Researcher: The target is a bacterial translation initiation factor, or possibly one domain of it: MKPSKNNSSIVYSTDPDFKPEEEPSEQPVYTKSHELRLSLDRKQRAGKSVTIIEGFREPIEDIEALAKKLKSKCATGGTIKNRVIEIQGDHRAKIEAELTSLGYKVKRVGG

The starting nanobody, numbered sequentially along its chain: QVQLVESGGGPVEAGGSLRLSCAASGRTNDYQQVAWFRQAPGKEREFLSVLRLLSGRTSIADSVKGRFTMSRDPAKITVYLQMNGLKPEDTAVYYCAATKRLKIPPSEFEENADDWGQGTQVTVSS

Computed backbone of the complex, before any changes:
């Protein structure tokens, strides 16, 4: 409970001081148009499935840290290729729930 | 219950330095970001900095860039605000706040913070 905190009437956040090159995840564009795509890939793995997460705009170090968290949550392996997180197995439901709780918009794509 | 506790405030001479700490008491394994704010008497609360706990990456408001830096103890959920070159206009109550979300723009952090500290007073004399 946060009792007498002022509301978010602070308006200088639209000021250009939010334009440092090293802060892309803090820019307004991430709150409105940024949607992650979540899919499952079966074809390249000899019948094994891989959950694919793409659409990240954050710096790579943030993506790597998130991938580590997701691998731990799913108790499985995974990798990052070209800013795409790959998690072994079909963990789409768990990953979608986790990403949504972290504030991402997530769309399941493909079948 | 989770409580954020700021410490390290106090009086300091202009030009001096202080290091503020924000520590969590209780279970904090869900926090993703911690931010520092300040509020001088009669003024609106001002965003200063934010740190992403998973990656360690930080962002600093332009108004204090070059003087303030944010860091963390990797072994603990404790974050710091190092304040150098302090000026009388830095006099304020300094607050930390934390959120369980990664995707919050700085302008929305204040409304979306899950927990706030009680604040620590910094007083810079000329």
């Amino acid at each position: 409970m946060k009792p007498s905190k002022n509301n978010s009437s602070i308006v200088y956040s639209t000021d250009p001081d939010f334009k440092p090159e090293e802060e892309p995840s803090e820019q307004p564009v991430y709150t409105k148009s940024h949607e992650l795509r979540l899919s499952l890939d079966r074809k390249q793995r000899a019948g094994k499935s891989v959950t694919i997460i793409e659409g990240f705009r954050e710096p790579i170090e943030d993506i790597e840290a998130l991938a580590k968290k997701l691998k731990s949550k799913c108790a499985t392996g995974g990798t990052i290729k070209n800013r795409v997180i790959e998690i072994q197995g079909d963990h789409r439901a768990k990953i979608e729930a986790e990403l949504t709780s972290l504030g991402y918009k997530v769309k399941r794509v493909g079948g | 219950q989770v409580q954020l506790v700021e410490s390290g405030g106090g009086p300091v001479e202009a030009g001096g330095s202080l290091r503020l700490s924000c520590a969590a008491s209780g279970r904090t394994n869900d926090y993703q970001q911690v931010a520092w704010f300040r509020q001088a008497p009669g003024k609106e609360r001002e965003f200063l900095s934010v740190l992403r706990l998973l990656s360690g990456r930080t962002s600093i408001a332009d108004s204090v860039k070059g003087r303030f830096t944010m860091s963390r103890d990797p072994a603990k959920i404790t974050v710091y605000l190092q304040m150098n070159g302090l000026k009388p206009e830095d006099t304020a109550v300094y607050y930390c706040a934390a959120t369980k979300r990664l995707k919050i723009p700085p302008s929305e952090f204040e409304e979306n913070a899950d927990d706030w500290g009680q604040g620590t007073q910094v007083t810079v004399s000329s």

Modeller: All structures and outcomes here are computed by structure prediction, not measured.

Researcher: What happens with Arg101 to Leu and Pro105 to Asp in the binder's CDR3?

Modeller: The predicted effect is positive, and this becomes the running best. Leu101 rests against target Leu102 as arginine did, plausibly a better hydrophobic match. The pose shifts, and Asp105 grazes target Lys32 where proline grazed Glu26. Either edit could supply the gain.

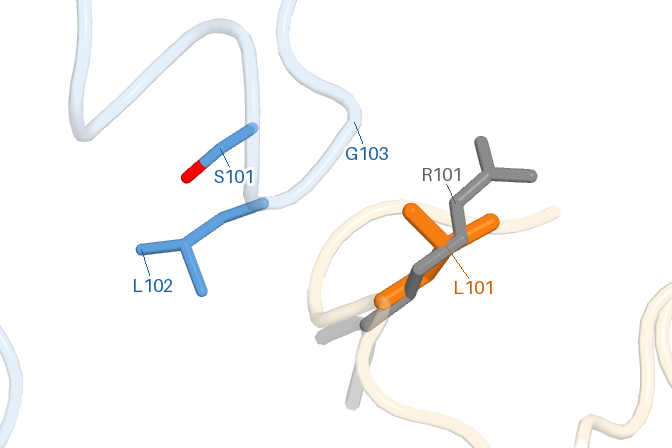
Arg101 to Leu near target Ser101, Leu102 and Gly103, with the old side chain gray, the new one orange and target residues blue. These views use one predicted model apiece and draw its polar contacts as dashes; the text follows the consensus of the predictions, so the two can differ.

Researcher: And binder Leu54 to Thr in CDR2, with Leu102 to Asn in CDR3?

Modeller: The variant ranks far worse. In the running best, Leu54 lies against the target's helical Ala65 and Lys69, while binder Leu102 contacts target Leu102 and Tyr104. With both made polar, no reliable binding arrangement emerges, possibly because too much hydrophobic contact is lost.

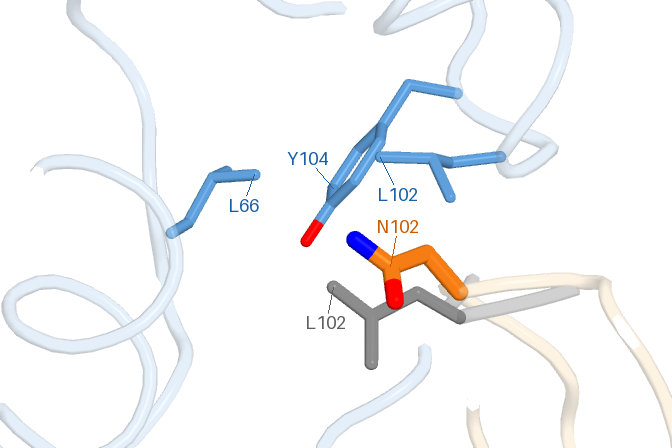
Binder Leu102 to Asn, overlaid on the earlier pose, near target Leu66, Leu102 and Tyr104.

Researcher: What about Leu101 to Asn and Leu102 to Phe in the binder?

Modeller: A much weaker binder is expected. Both leucines originally touch target Leu102, and the variant cannot be placed with confidence. Asparagine may be too polar or phenylalanine too bulky.

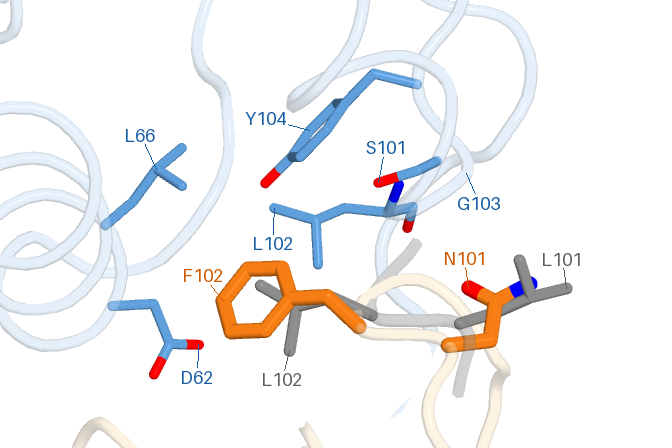
Binder Leu101 to Asn and Leu102 to Phe near target Leu66, Leu102 and Tyr104.

Researcher: Suppose binder Leu102 to Asn comes with Ile104 to Phe.

Modeller: The modelled interface deteriorates. Asn102 keeps leucine's contacts and adds a hydrogen bond to target Tyr104, while Phe104, like isoleucine, only brushes the target's Tyr30 loop. However, the pose moves and binder Lys103 loses its backbone hydrogen bond to target Leu102, which may outweigh the new bond.

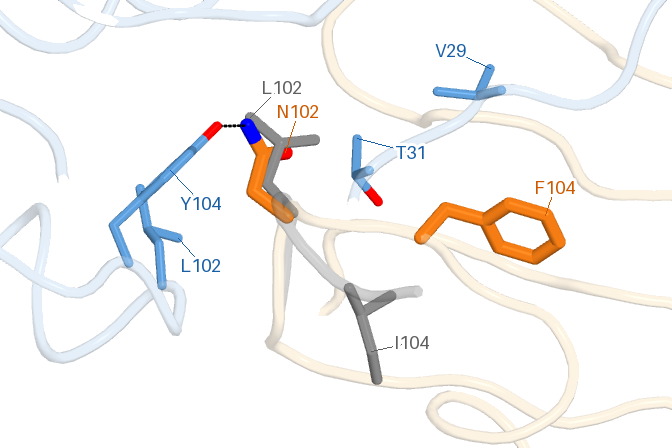
Binder Leu102 to Asn and Ile104 to Phe, overlaid on the new pose, near target Val29, Leu102 and Tyr104.

Researcher: How do binder Gln32 to Leu in CDR1 and Ser55 to Thr in CDR2 fare?

Modeller: They are predicted to destabilize the complex greatly. Leu32 scarcely reaches target Leu102, which glutamine sat against. Thr55 preserves serine's hydrogen bond to target Asp62, but as the binder shifts, Leu54 loses target Lys69 and Arg57 stops packing against Asp62. Modest edits can apparently disturb contacts elsewhere.

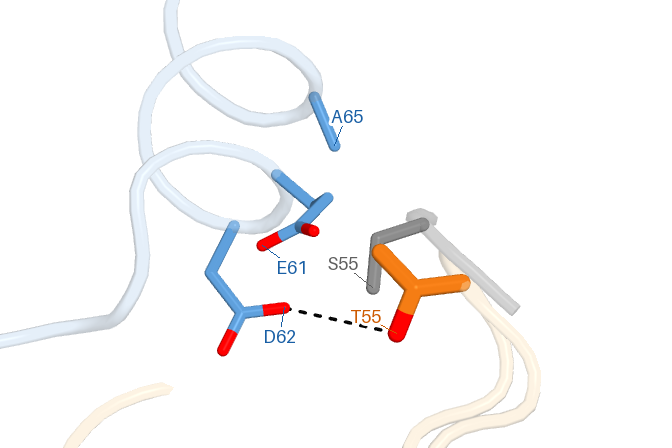
Ser55 to Thr near target Glu61, Asp62 and Ala65.

Researcher: What of Arg52 to Ala and Ser55 to Ala, both in the binder's CDR2?

Modeller: The predicted effect is strongly negative. Arg52's salt bridge and Ser55's hydrogen bond to target Asp62 both vanish. In the altered pose Ala55 still touches Asp62, but a methyl group cannot satisfy a carboxylate, which probably explains the drop.

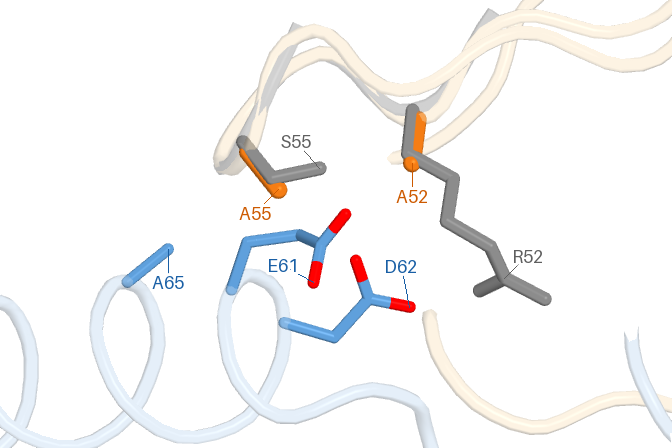
Arg52 to Ala and Ser55 to Ala, overlaid on the new pose, near target Glu61, Asp62 and Ala65.

Researcher: And binder Arg57 to Phe with Asp105 to Glu?

Modeller: That pair ranks much worse. Arg57 lies along target Pro59 and Glu61 and forms a salt bridge with Asp62; uncharged phenylalanine holds none of these. Glu105 gives up a faint contact with target Lys32, and the shift also costs packing at binder Leu54 and Leu101. The missing arginine is the likelier cause.

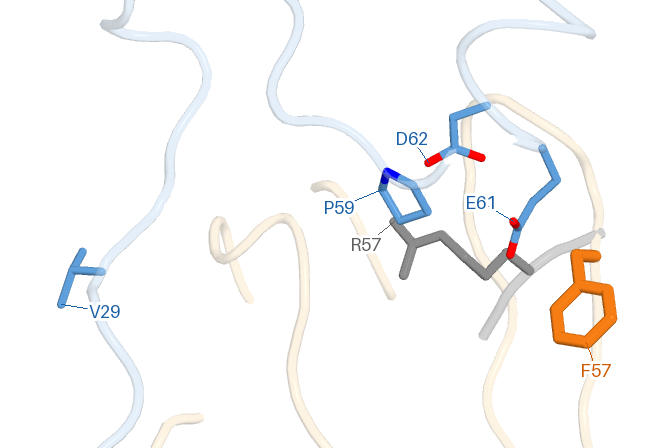
Arg57 to Phe near target Pro59, Glu61 and Asp62.

Researcher: What follows from binder Leu54 to Glu and Ile104 to Thr?

Modeller: The modelled interface deteriorates sharply. Glu54 forms a salt bridge with target Lys69, but leucine's packing against Ala65 and Lys69 disappears and the pose changes. Thr104 remains marginal, skimming target Pro28 and Tyr30. A charge pair may be poor compensation for nonpolar contact here.

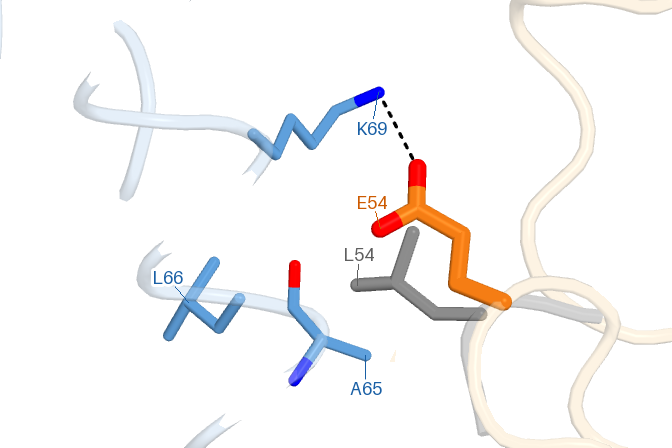
Leu54 to Glu, overlaid on the new pose, near target Ala65, Leu66 and Lys69.

Researcher: How about binder Leu54 to Gly and Leu102 to Gly?

Modeller: The complex is predicted to be greatly destabilized, with no dependable pose. Glycine offers no side chain to cover target Ala65 and Lys69, or Leu102 and Tyr104, and it may also loosen both loops.

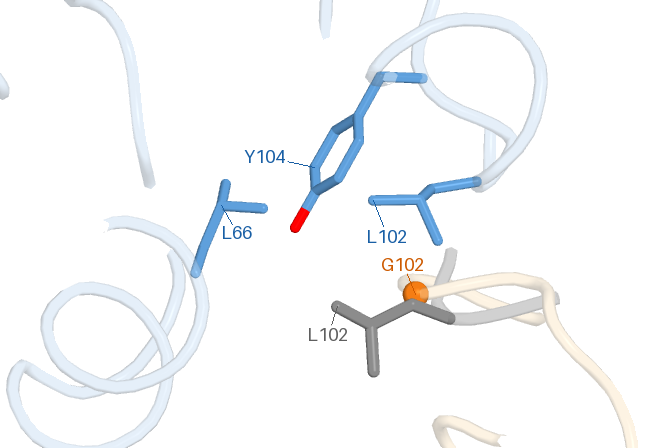
Binder Leu102 to Gly near target Leu66, Leu102 and Tyr104.

Researcher: And Leu54 to Pro with Leu102 to Gln, at the same binder positions?

Modeller: This too is expected to bind far more weakly, and its placement is uncertain. Proline could distort CDR2 beside the target helix, while glutamine brings a polar amide to where leucine met target Leu102 and Tyr104. Their effects cannot be separated.

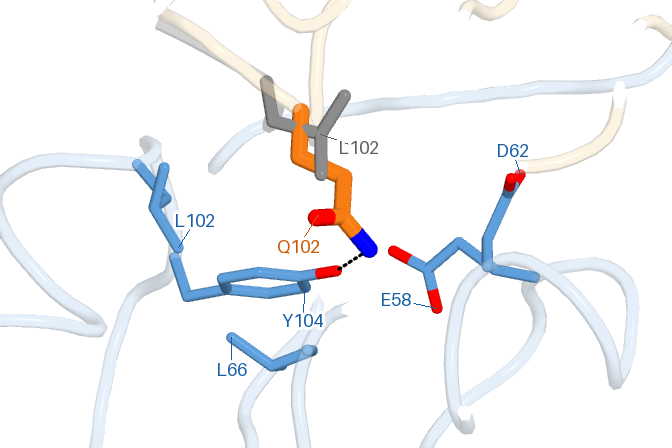
Binder Leu102 to Gln near target Leu66, Leu102 and Tyr104.

Researcher: What do binder Arg57 to Lys and Lys103 to Gly do?

Modeller: Their predicted effect is heavily negative. Lys57 keeps the charge, yet in the shifted pose it touches only target Glu61, losing Pro59 and the Asp62 salt bridge. Arginine's broad guanidinium group may therefore matter. Gly103 retains the backbone bond to target Leu102 but drops lysine's packing against Tyr30, Gly103 and Tyr104.

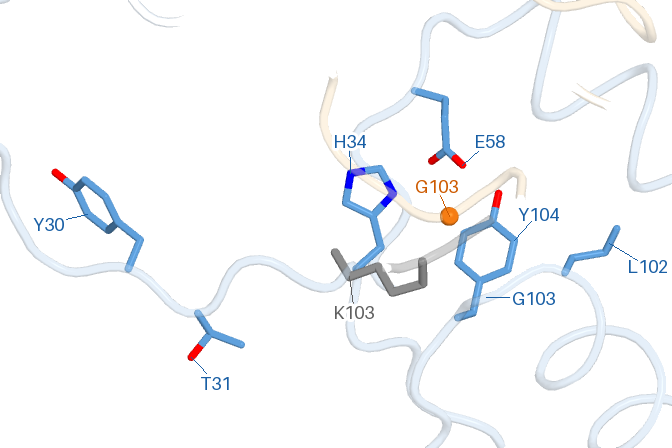
Binder Lys103 to Gly near target Tyr30, Gly103 and Tyr104.

Researcher: What about Lys103 to Ala and Ile104 to Val in the binder?

Modeller: The variant ranks better and takes over as the running best. The pose adjusts, and Ala103 loses target Tyr30 but keeps the backbone bond and the packing against target Gly103 and Tyr104, so a methyl group seems sufficient. Val104 has no consistent contact, where isoleucine had little. The contacts alone don't explain the gain.

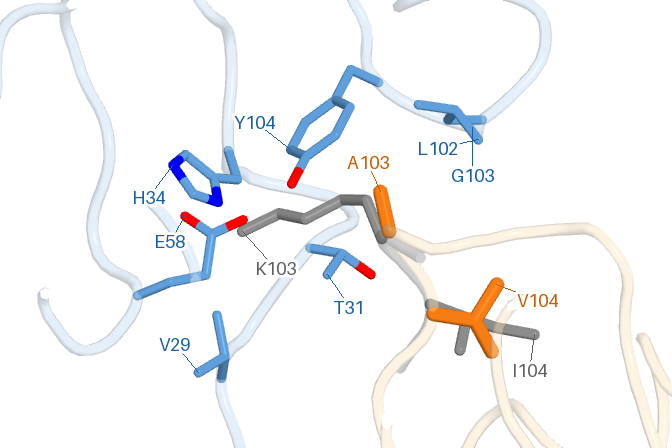
Binder Lys103 to Ala and Ile104 to Val near target Val29, Gly103 and Tyr104.

Researcher: And binder Ser55 to Asn with Ser59 to Tyr, in CDR2?

Modeller: A stronger binder is expected, so both edits carry forward. Asn55 keeps serine's hydrogen bond to target Asp62, adds another to the Glu61 backbone and rests against Ala65. Ser59 has no steady partner in the preceding design, whereas Tyr59 reaches target Pro28. Amides suit such bonding and aromatic rings suit proline, so both edits may help.

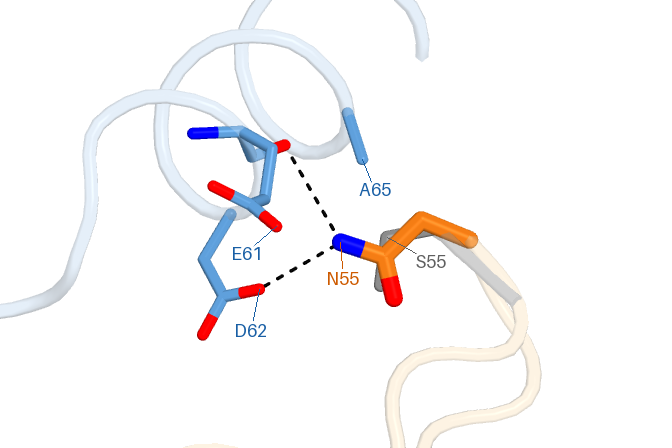
Ser55 to Asn near target Glu61, Asp62 and Ala65.

Researcher: How does binder Asn55 to Trp with Leu101 to Ser turn out?

Modeller: It ranks far worse, without a trustworthy pose. Tryptophan probably crowds the helix where asparagine bonded to target Glu61 and Asp62, and serine offers little to replace leucine's contact with target Leu102.

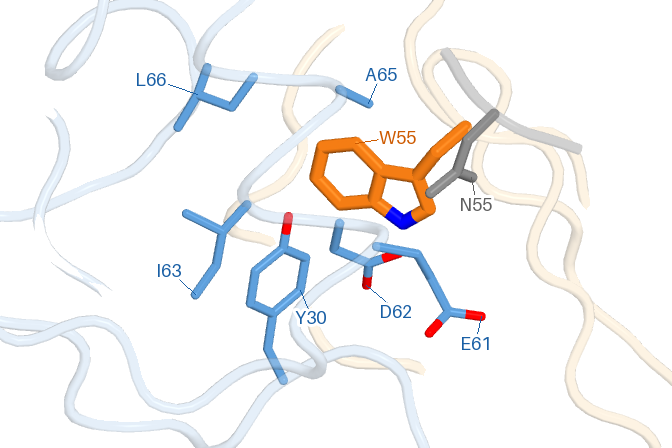
Asn55 to Trp, overlaid on the earlier pose, near target Glu61, Asp62 and Ala65.

Researcher: What about binder Leu102 to Met and Val104 to Pro?

Modeller: The modelled interface deteriorates severely. Met102 retains leucine's contacts and gains a backbone hydrogen bond to target Tyr30, which Pro104 grazes much as valine does in the running best. The binder moves and Arg57 loses target Glu61, but that hardly accounts for so large a drop. Proline may strain the loop.

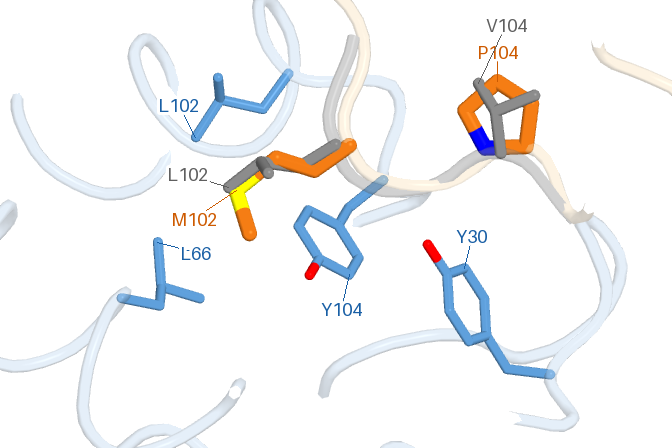
Binder Leu102 to Met and Val104 to Pro, overlaid on the new pose, near target Tyr30, Leu102 and Tyr104.

Researcher: And binder Leu54 to Val with Leu101 to Lys?

Modeller: The predicted effect is negative. The shorter Val54 still touches target Ala65 but no longer reaches Lys69. Lys101 keeps contact with target Leu102, though it returns a charge to a nonpolar neighbor. Either could be responsible.

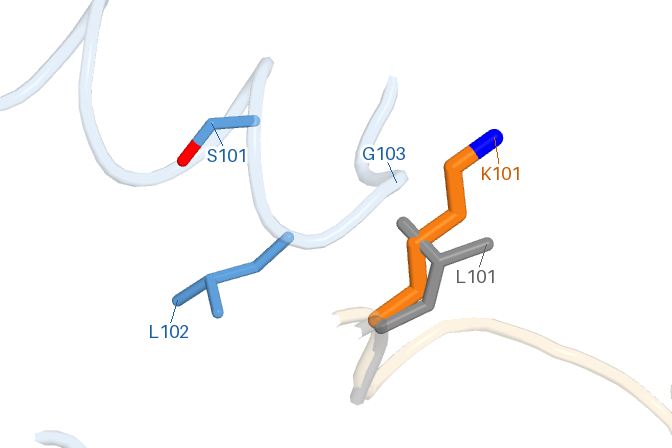
Leu101 to Lys near target Ser101, Leu102 and Gly103.

Researcher: Which design is best overall?

Modeller: The one combining Ser55 to Asn, Ser59 to Tyr, Arg101 to Leu, Lys103 to Ala, Ile104 to Val and Pro105 to Asp. It ranks far better than the start, and its predicted interface is confident.

Its sequence is: QVQLVESGGGPVEAGGSLRLSCAASGRTNDYQQVAWFRQAPGKEREFLSVLRLLNGRTYIADSVKGRFTMSRDPAKITVYLQMNGLKPEDTAVYYCAATKLLAVDPSEFEENADDWGQGTQVTVSS

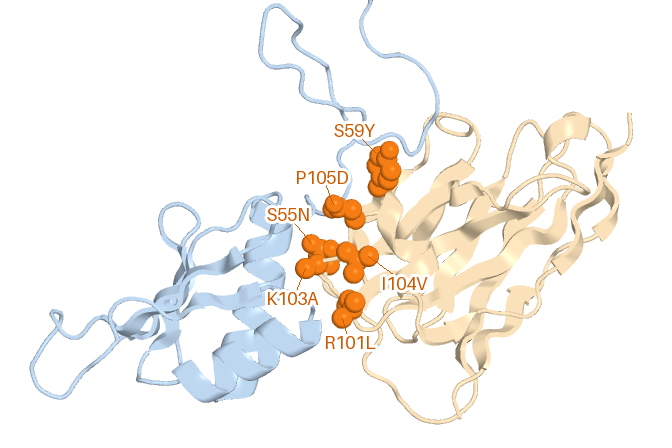
The whole final complex, with the target pale blue, the binder pale orange and side chains that differ from the start as orange spheres.

Researcher: What does this target want from a binder?

Modeller: The predictions favor two main contact regions, although paired edits leave individual contributions uncertain. At the helix carrying target Asp62, they favor binder Arg52 and Arg57 for salt bridges, Asn55 for hydrogen bonds, and Leu54 to span target Ala65 and Lys69.

Around target Leu102, Gly103 and Tyr104, they favor binder Gln32, leucines at 101 and 102, and a small Ala103, with binder residues 102 and 103 bonding backbone to backbone with target Leu102. At the edge, binder Tyr59 meets target Pro28, while Arg52 and Asp105 meet target Tyr30.

They argue against removing the partners of target Asp62, shortening those three binder leucines or making them polar, and putting great bulk at binder position 55. A new hydrogen bond or salt bridge is not favored when it costs established packing or backbone pairing.